# Mutations at the interface between a nanobody and a bacterial response regulatory domain

## The starting design

The starting design was a 116-residue nanobody (VHH) set against a largely helical face of a bacterial response regulatory domain-containing protein. Nothing was tested at the bench, and all structures and changes in affinity are model predictions.

Target sequence: MAAILVVDDEPEIVTLLRFVLEQDGHAVASAVHGMDALEKLGIEPPDPARALPNLIVLDIMMPVMDGYQLNMRLQSHPRTKEIPILVLTAKGQKMRDLFEMAPNVAAYVQKPFDPKMLRELISGILTSRKDKNG

Starting nanobody: QVQLQESGGGLVQAGGSLRLSCVASGRIYDDNMVVWFRQAPGKERKFVAAIRGRRTVYAESVKGRFTISRDNAKNTVHLQMNSLKPEDTAVYYCHTVFRDYPKEYWGKGTQVTVSS

Predicted structure:
């Protein structure tokens, strides 16, 4: 059971992800763009007491702050650099190598996606991170 | 205030070479990711090459022709561009997030024009 932040400006995608992930007992929050996500993470404005998710599901094509810019901030900030990122995008494979260069990116998934396979991938990411930290 | 400055652009014939530099006024650490993008007129910015530590990645359209490298002593990242084509014509930008000032910083860009 994990806290998951979904960063996606498509309300139907957020609704689907919430429904699917809450069936697995996860707590799901959402942000509609990169600046909204930074606020909810307590990064901008700074709020070091803000609770952090165990996983961020990130769409890289958002209107206000794109997912590339958000991930550059997240991998650089001491409070967020260890949070695994699952990238969820319509852009296909062209940006994969760039995003996977970031050490916090655990997976790169193209839309449309199979919800059952996404659940299994997320479960694997969360289990793998627990084993590393003991 | 920190900033990035690109240089080395210019006019070159197809098949020619240019070397771009991105000089930072803030400290760039080895684990910082520095990325080159390019933007042709009327188009969105597109990924070109990235470096983080010893790791490099390239967009497919430039693989084998462009080489990204870093000189940490000079706070500089270079993009060596060989076998230039007219479709490489664009303004080239570098981008990073500085560790000590964790906001995004873009350079102002340097124009590269490749004539046929």
């Amino acid at each position: 059971m994990a806290a998951i932040l979904v960063v996606d400006d498509e309300p139907e995608i957020v609704t689907l992800l919430r429904f699917v992930l809450e069936q697995d007992g996860h707590a799901v929050a959402s942000a509609v763009h990169g600046m909204d996500a930074l606020e909810k993470l307590g990064i901008e404005p700074p709020d070091p007491a803000r609770a952090l998710p165990n996983l961020i599901v990130l769409d890289i094509m958002m209107p206000v702050m794109d997912g590339y810019q958000l991930n550059m901030r997240l991998q650089s900030h001491p409070r967020t650099k260890e949070i695994p990122i699952l990238v969820l995008t319509a852009k296909g494979q062209k940006m994969r190598d760039l995003f996977e260069m970031a050490p916090n990116v655990a997976a790169y998934v193209q839309k449309p996606f199979d919800p059952k396979m996404l659940r299994e991938l997320i479960s694997g990411i969360l289990t793998s991170r627990k084993d590393k930290n003991g | 205030q920190v900033q990035l400055q690109e240089s080395g652009g210019g006019l070159v014939q197809a098949g020619g070479s240019l070397r771009l530099s991105c000089v930072a006024s803030g400290r760039i650490y080895d684990d910082n990711m520095v990325v080159w993008f390019r933007q042709a007129p009327g188009k969105e910015r597109k990924f070109v090459a990235a470096i983080r530590g010893r790791r490099t990645v390239y967009a497919e359209s430039v693989k084998g022709r462009f080489t990204i490298s870093r000189d940490n002593a000079k706070n500089t990242v270079h993009l060596q561009m060989n076998s230039l084509k007219p479709e490489d014509t664009a303004v080239y930008y570098c981008h990073t997030v500085f560790r000590d000032y964790p906001k995004e910083y873009w350079g102002k860009g340097t124009q590269v024009t490749v004539s046929s």

Residues are numbered sequentially along each chain, not by an antibody scheme. Nanobody CDR1 residues M33 and V35, with framework residues F37 and F47, covered a hydrophobic patch formed by target Y68, M72, M95, L98 and M101. CDR2 gathered around target M101. CDR3 ran along the helix bearing target Y68, Q69, M72, R73 and S76, while its K103 formed a salt bridge with target E44.

All mutations were in the nanobody. Each design was made from, and compared with, the best design up to that point, called the parent.

## CDR3 and the target helix from Y68 to S76

The first design combined I51T+H95Y. I51 had only grazed target M101, whereas H95 had hydrogen-bonded to target Y68 and rested against Y68 and M72. Predicted affinity was much lower, and the model could not place the nanobody reliably. Tyrosine may have been too large for the histidine's site, although I51T could also have contributed.

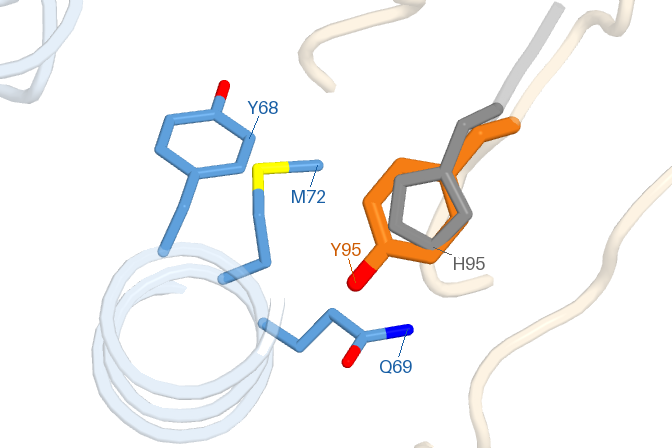
H95Y near target Y68, Q69 and M72, with the old side chain in gray, the new one in orange and target residues in blue. Only one of the repeated predictions is pictured each time, with dashes for its possible hydrogen bonds; the text counts only contacts that most of the models share.

E104G removed a side chain that had hydrogen-bonded to target Q69 and lain against Q69 and R73. This gave a lower predicted affinity. Glycine made no consistent contact, so the design probably missed the packing and polar interactions of an acidic group beside the target's arginine.

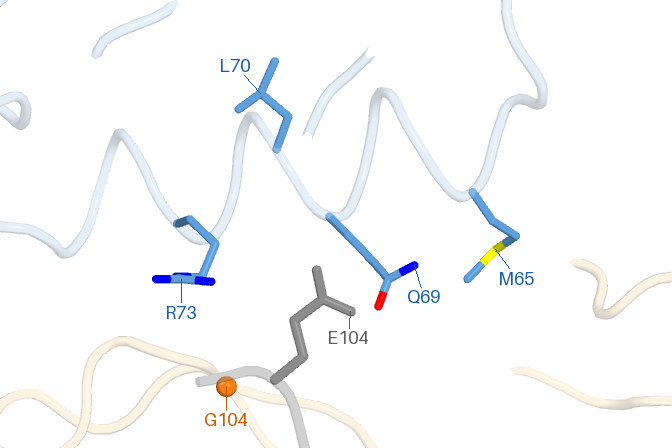
E104G with target M65, Q69, L70 and R73.

## CDR1, CDR2 and the patch around target M101

R52T shortened a CDR2 residue that had spanned target M101 and P103. Predicted affinity fell. Threonine still met M101 but no longer reached P103, and nanobody M33 shifted from target L98 to A102. The arginine's length appeared to matter.

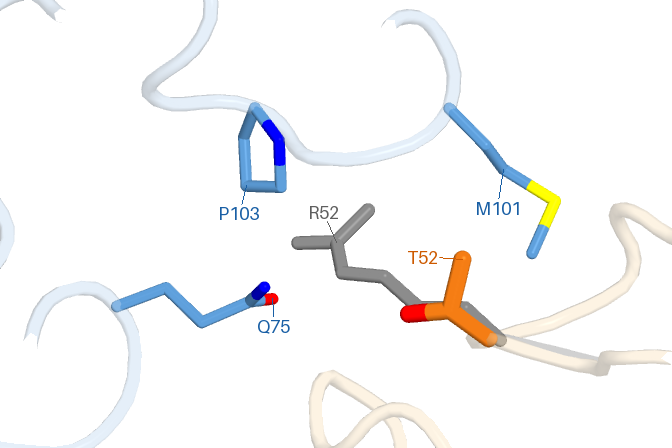
R52T with target Q75, M101 and P103.

In V35M+A50V, V35 had been seated against target Y68 and L98, and A50 against target M101. The design had a far lower predicted affinity and no dependable binding mode. Both mutations added bulk and may have crowded the patch, but their effects could not be separated.

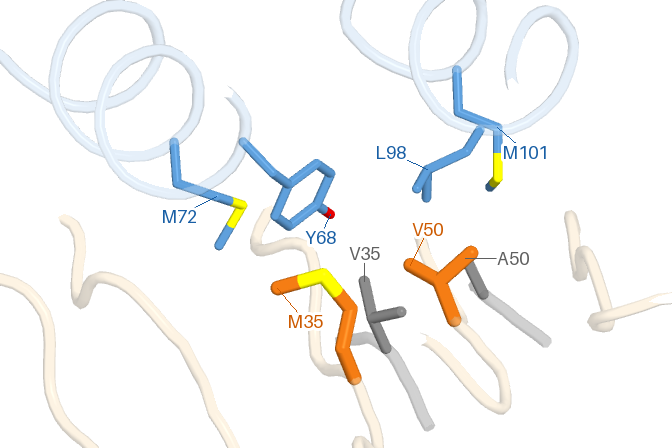
V35M+A50V with target Y68, M72, L98 and M101.

R52E+R55S replaced two arginines that flanked target M101, with R52 also reaching P103. Predicted affinity dropped steeply, and the docking became uncertain. The pair lost side-chain length and positive charge near acidic target residues such as E100, and either loss may have counted.

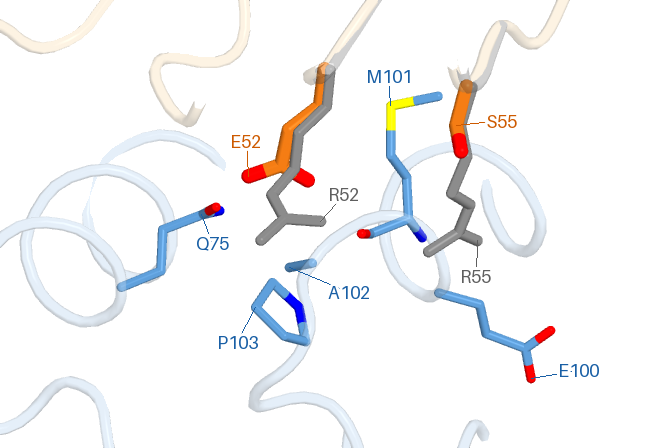
R52E+R55S laid onto the parent's pose, with target Q75, E100, M101, A102 and P103.

R52Y+R55Y put aromatic rings at the same two positions beside target M101. Again the predicted affinity was far lower, with no credible complex. Rigid rings presumably could not follow the methionine as the flexible arginines had.

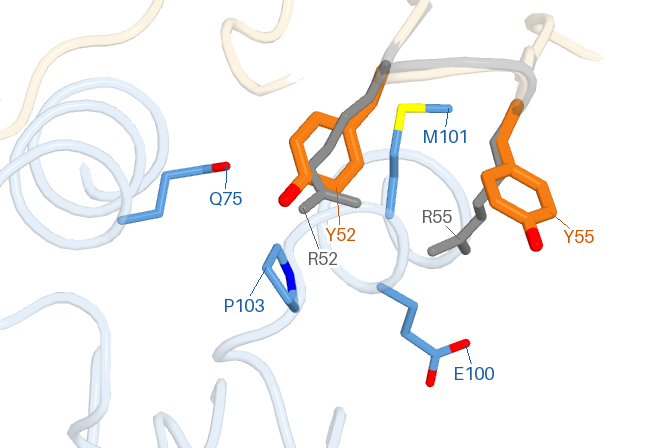
R52Y+R55Y laid onto the parent's pose, with target Q75, E100, M101 and P103.

M33Y altered the CDR1 residue nestled among target M72, L98 and M101. On its own, it left predicted affinity much lower and the orientation unresolved. A pliable methionine can adapt to such a hydrophobic hollow, whereas a broad ring with a hydroxyl group probably could not.

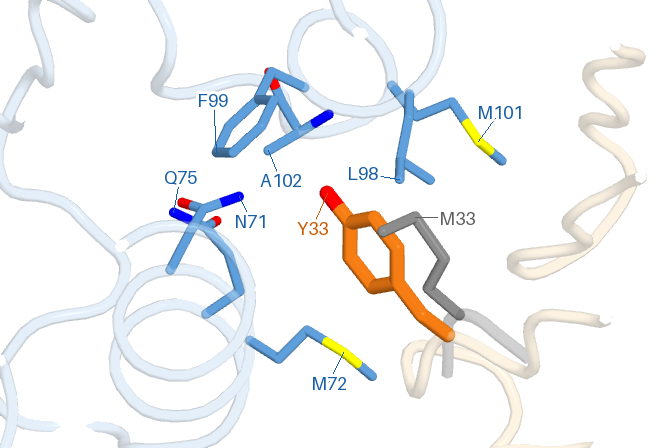
M33Y with target N71, M72, Q75, L98, F99, M101 and A102.

M33G+H95Q removed that methionine and replaced the histidine that had engaged target Y68 and M72. A large fall in predicted affinity followed, and no trustworthy pose emerged. Both residues had touched M72, so the pair probably left the middle of the patch poorly filled.

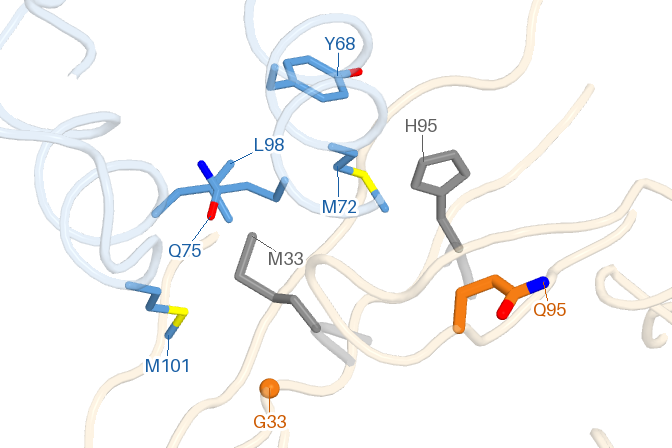
M33G+H95Q with target Y68, M72, Q75, L98 and M101.

## CDR3 along target Q69 to P78

T96M+E104S changed a threonine in marginal contact with target M72 and the glutamate that had engaged target Q69 and R73. Predicted affinity was lower. M96 found no stable partner, and S104 only brushed R73. Elsewhere, nanobody R52 hydrogen-bonded to the target M101 backbone, and nanobody D100 gained a backbone hydrogen bond with target S76 and a salt bridge with target K81. These gains evidently did not compensate, and the result resembled that of E104G.

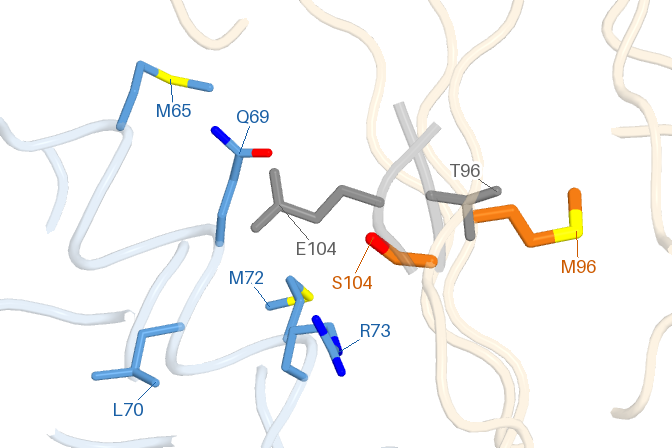
T96M+E104S with target M65, Q69, L70, M72 and R73.

I51G+P102Q changed the isoleucine at the fringe of target M101 and a proline whose backbone had hydrogen-bonded to target R73. Predicted affinity was higher, and this design became the parent. Q102 kept the backbone bond and also lay against target H77, forming a hydrogen bond with it. G51 remained peripheral, while nanobody M33 gained target A102 and nanobody A50 lost target M101. The glutamine's polar reach was a plausible cause, but neither mutation was tried alone.

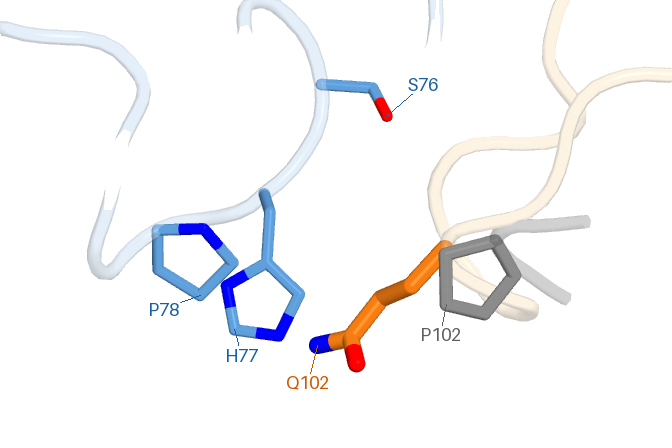
P102Q with target S76, H77 and P78.

V97I added a methylene group to a residue then resting on target M72 and S76. Predicted affinity rose, and the mutation joined I51G+P102Q in the parent. Isoleucine kept those contacts and extended to target Q75, probably filling spare room along the helix. The surrounding loop readjusted, so that the backbones of nanobody Q102 and K103 hydrogen-bonded to target S76. The gain came even though Q102 gave up its bond to target R73, E104 lost its bond to target Q69, and K103 moved close to the like charge of R73.

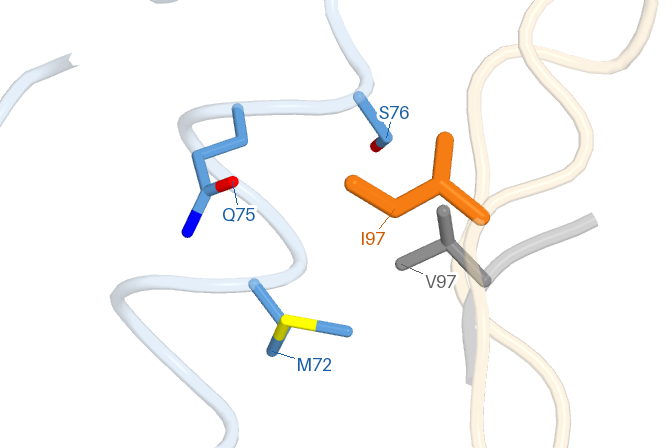
V97I with target M72, Q75 and S76.

## The Y68 patch and the CDR2 arginines

V35Y+K103S changed the valine against target Y68 and L98, together with the lysine that lay along target R73 and bonded to S76 through its backbone. Predicted affinity was far lower, and the model found no convincing arrangement. Serine would have relieved the like-charge pairing, so crowding by tyrosine seemed the likelier cause, though this was not isolated.

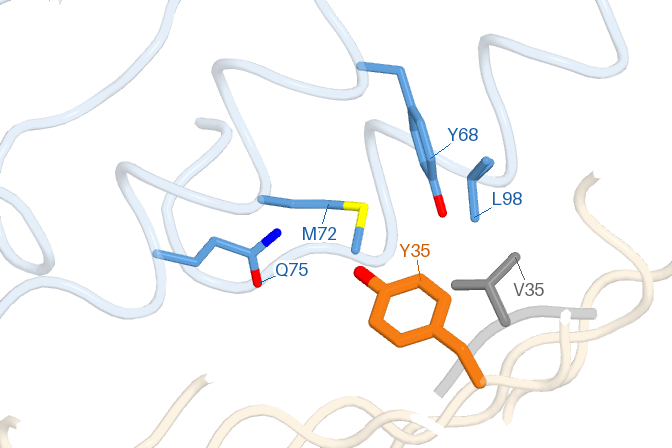
V35Y with target Y68, M72, Q75 and L98.

R52Y+R55K revisited the arginines around target M101. In this parent, R52 hydrogen-bonded to the M101 backbone as well as contacting M101 and P103. The pair lowered predicted affinity sharply and left the pose in doubt. As with R52Y+R55Y, loss of the arginine at 52 was a likely explanation, since keeping a positive charge at 55 did not rescue the design.

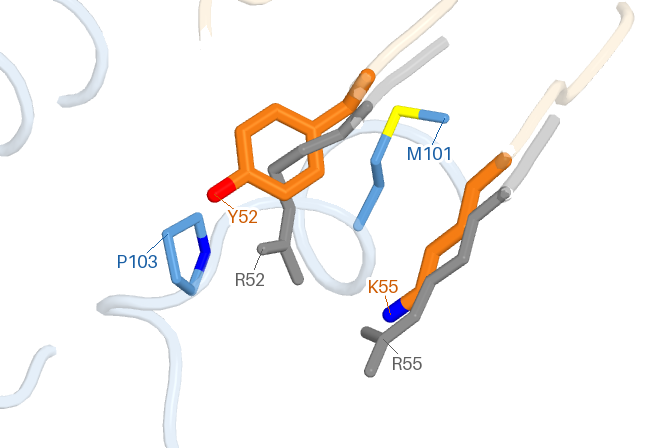
R52Y+R55K with target M101 and P103.

R52K alone changed that same backbone-bonded arginine while conserving its charge. Predicted affinity was much lower, with no well-defined complex. Charge was therefore apparently insufficient. Arginine's reach and its flat, hydrogen-bonding guanidinium group could explain why threonine, glutamate, tyrosine and lysine designs all fell short.

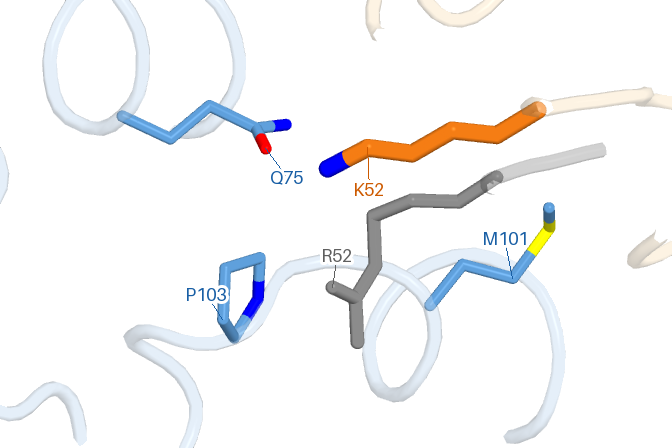
R52K with target Q75, M101 and P103.

R55M replaced the other arginine leaning on target M101. Predicted affinity was essentially unchanged, and the parent was retained. Methionine made only glancing contact with M101, while nanobody M33 regained target L98. Position 55 seemed not to need a charge, which pointed further to position 52 in the earlier paired mutations.

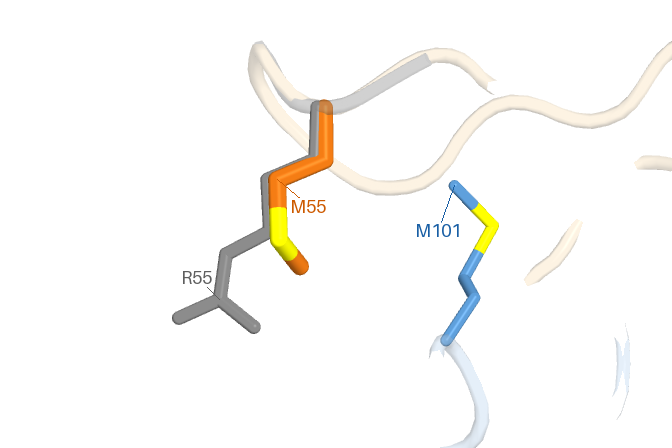
R55M with target M101.

## Side chains around target M72 and R73

K103R+E104R changed the lysine alongside target R73 and the glutamate that now lay against target M72 and R73. Predicted affinity fell far below the parent's, and the nanobody could not be positioned with confidence. Reversing the charge at 104 would have concentrated positive groups around R73, making repulsion a reasonable explanation.

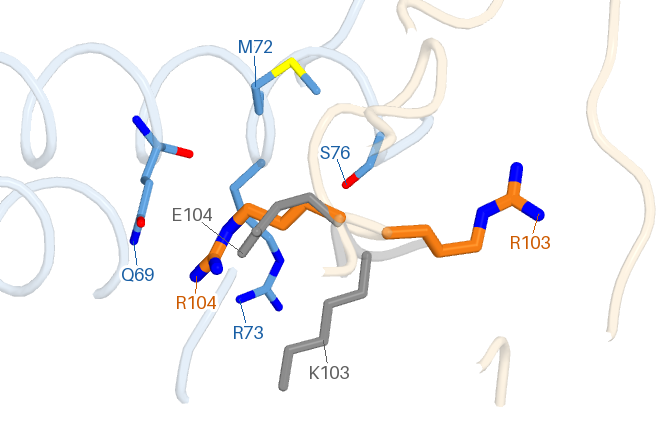
K103R+E104R laid onto the parent's pose, with target Q69, M72, R73 and S76.

V35T+I97T placed hydroxyl groups where V35 had met target Y68 and L98 and where I97 had met target M72, Q75 and S76. The result was a much lower predicted affinity and an indeterminate binding mode. Burying polar groups against a mostly nonpolar surface was probably costly, and position 97 also lost bulk.

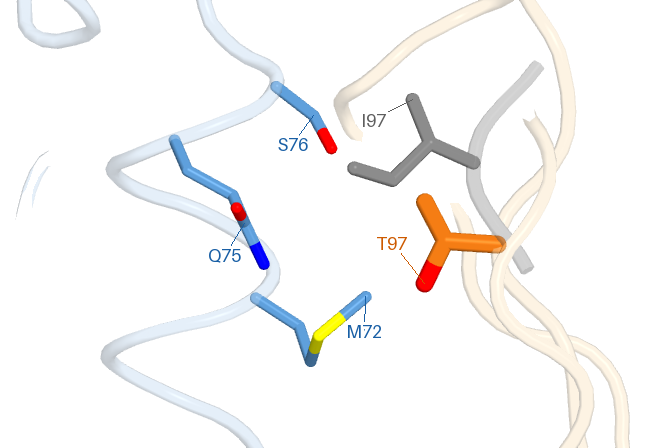
I97T with target M72, Q75 and S76.

## The final design and the target's preferences

The best design overall carried I51G+V97I+P102Q. Its predicted affinity was far higher than that of the starting design, and its interface was modelled with confidence.

Final nanobody: QVQLQESGGGLVQAGGSLRLSCVASGRIYDDNMVVWFRQAPGKERKFVAAGRGRRTVYAESVKGRFTISRDNAKNTVHLQMNSLKPEDTAVYYCHTIFRDYQKEYWGKGTQVTVSS

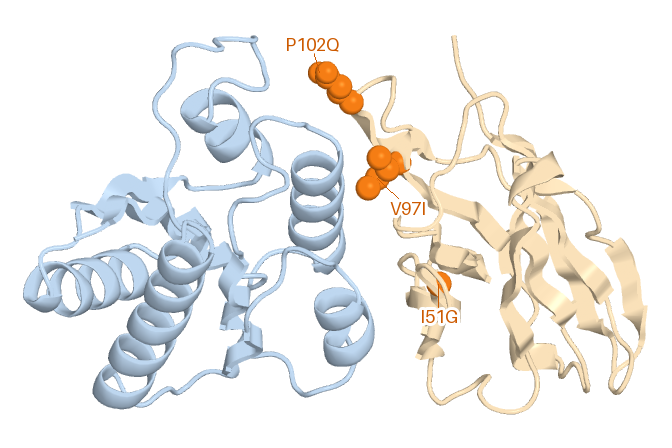
The whole final complex, with the target in pale blue, the nanobody in pale orange and side chains that differ from the start as orange spheres.

The predictions favored a closely fitted hydrophobic center over target Y68, M72, L98 and M101. The nanobody supplied a flexible methionine at 33, a small nonpolar valine at 35 and a histidine at 95 bonded to Y68, supported by framework F37, F47 and W106. The evidence for positions 35 and 95 came only from paired mutations. At 97, the slightly larger isoleucine was preferred to valine against target M72, Q75 and S76.

At the edges, the predictions favored arginine at 52, reaching target P103 and the M101 backbone, and glutamate at 104 beside target R73. Position 55 tolerated methionine. Glutamine at 102, introduced with glycine at 51, ended up against target P78 with its backbone bonded to S76.

The models argued against tyrosine at 33, any tested replacement of R52 and shortening of E104. With less certainty about the individual mutations, they also disfavored bulkier or polar residues at 35, a hydroxyl at 97 and added positive charge near target R73.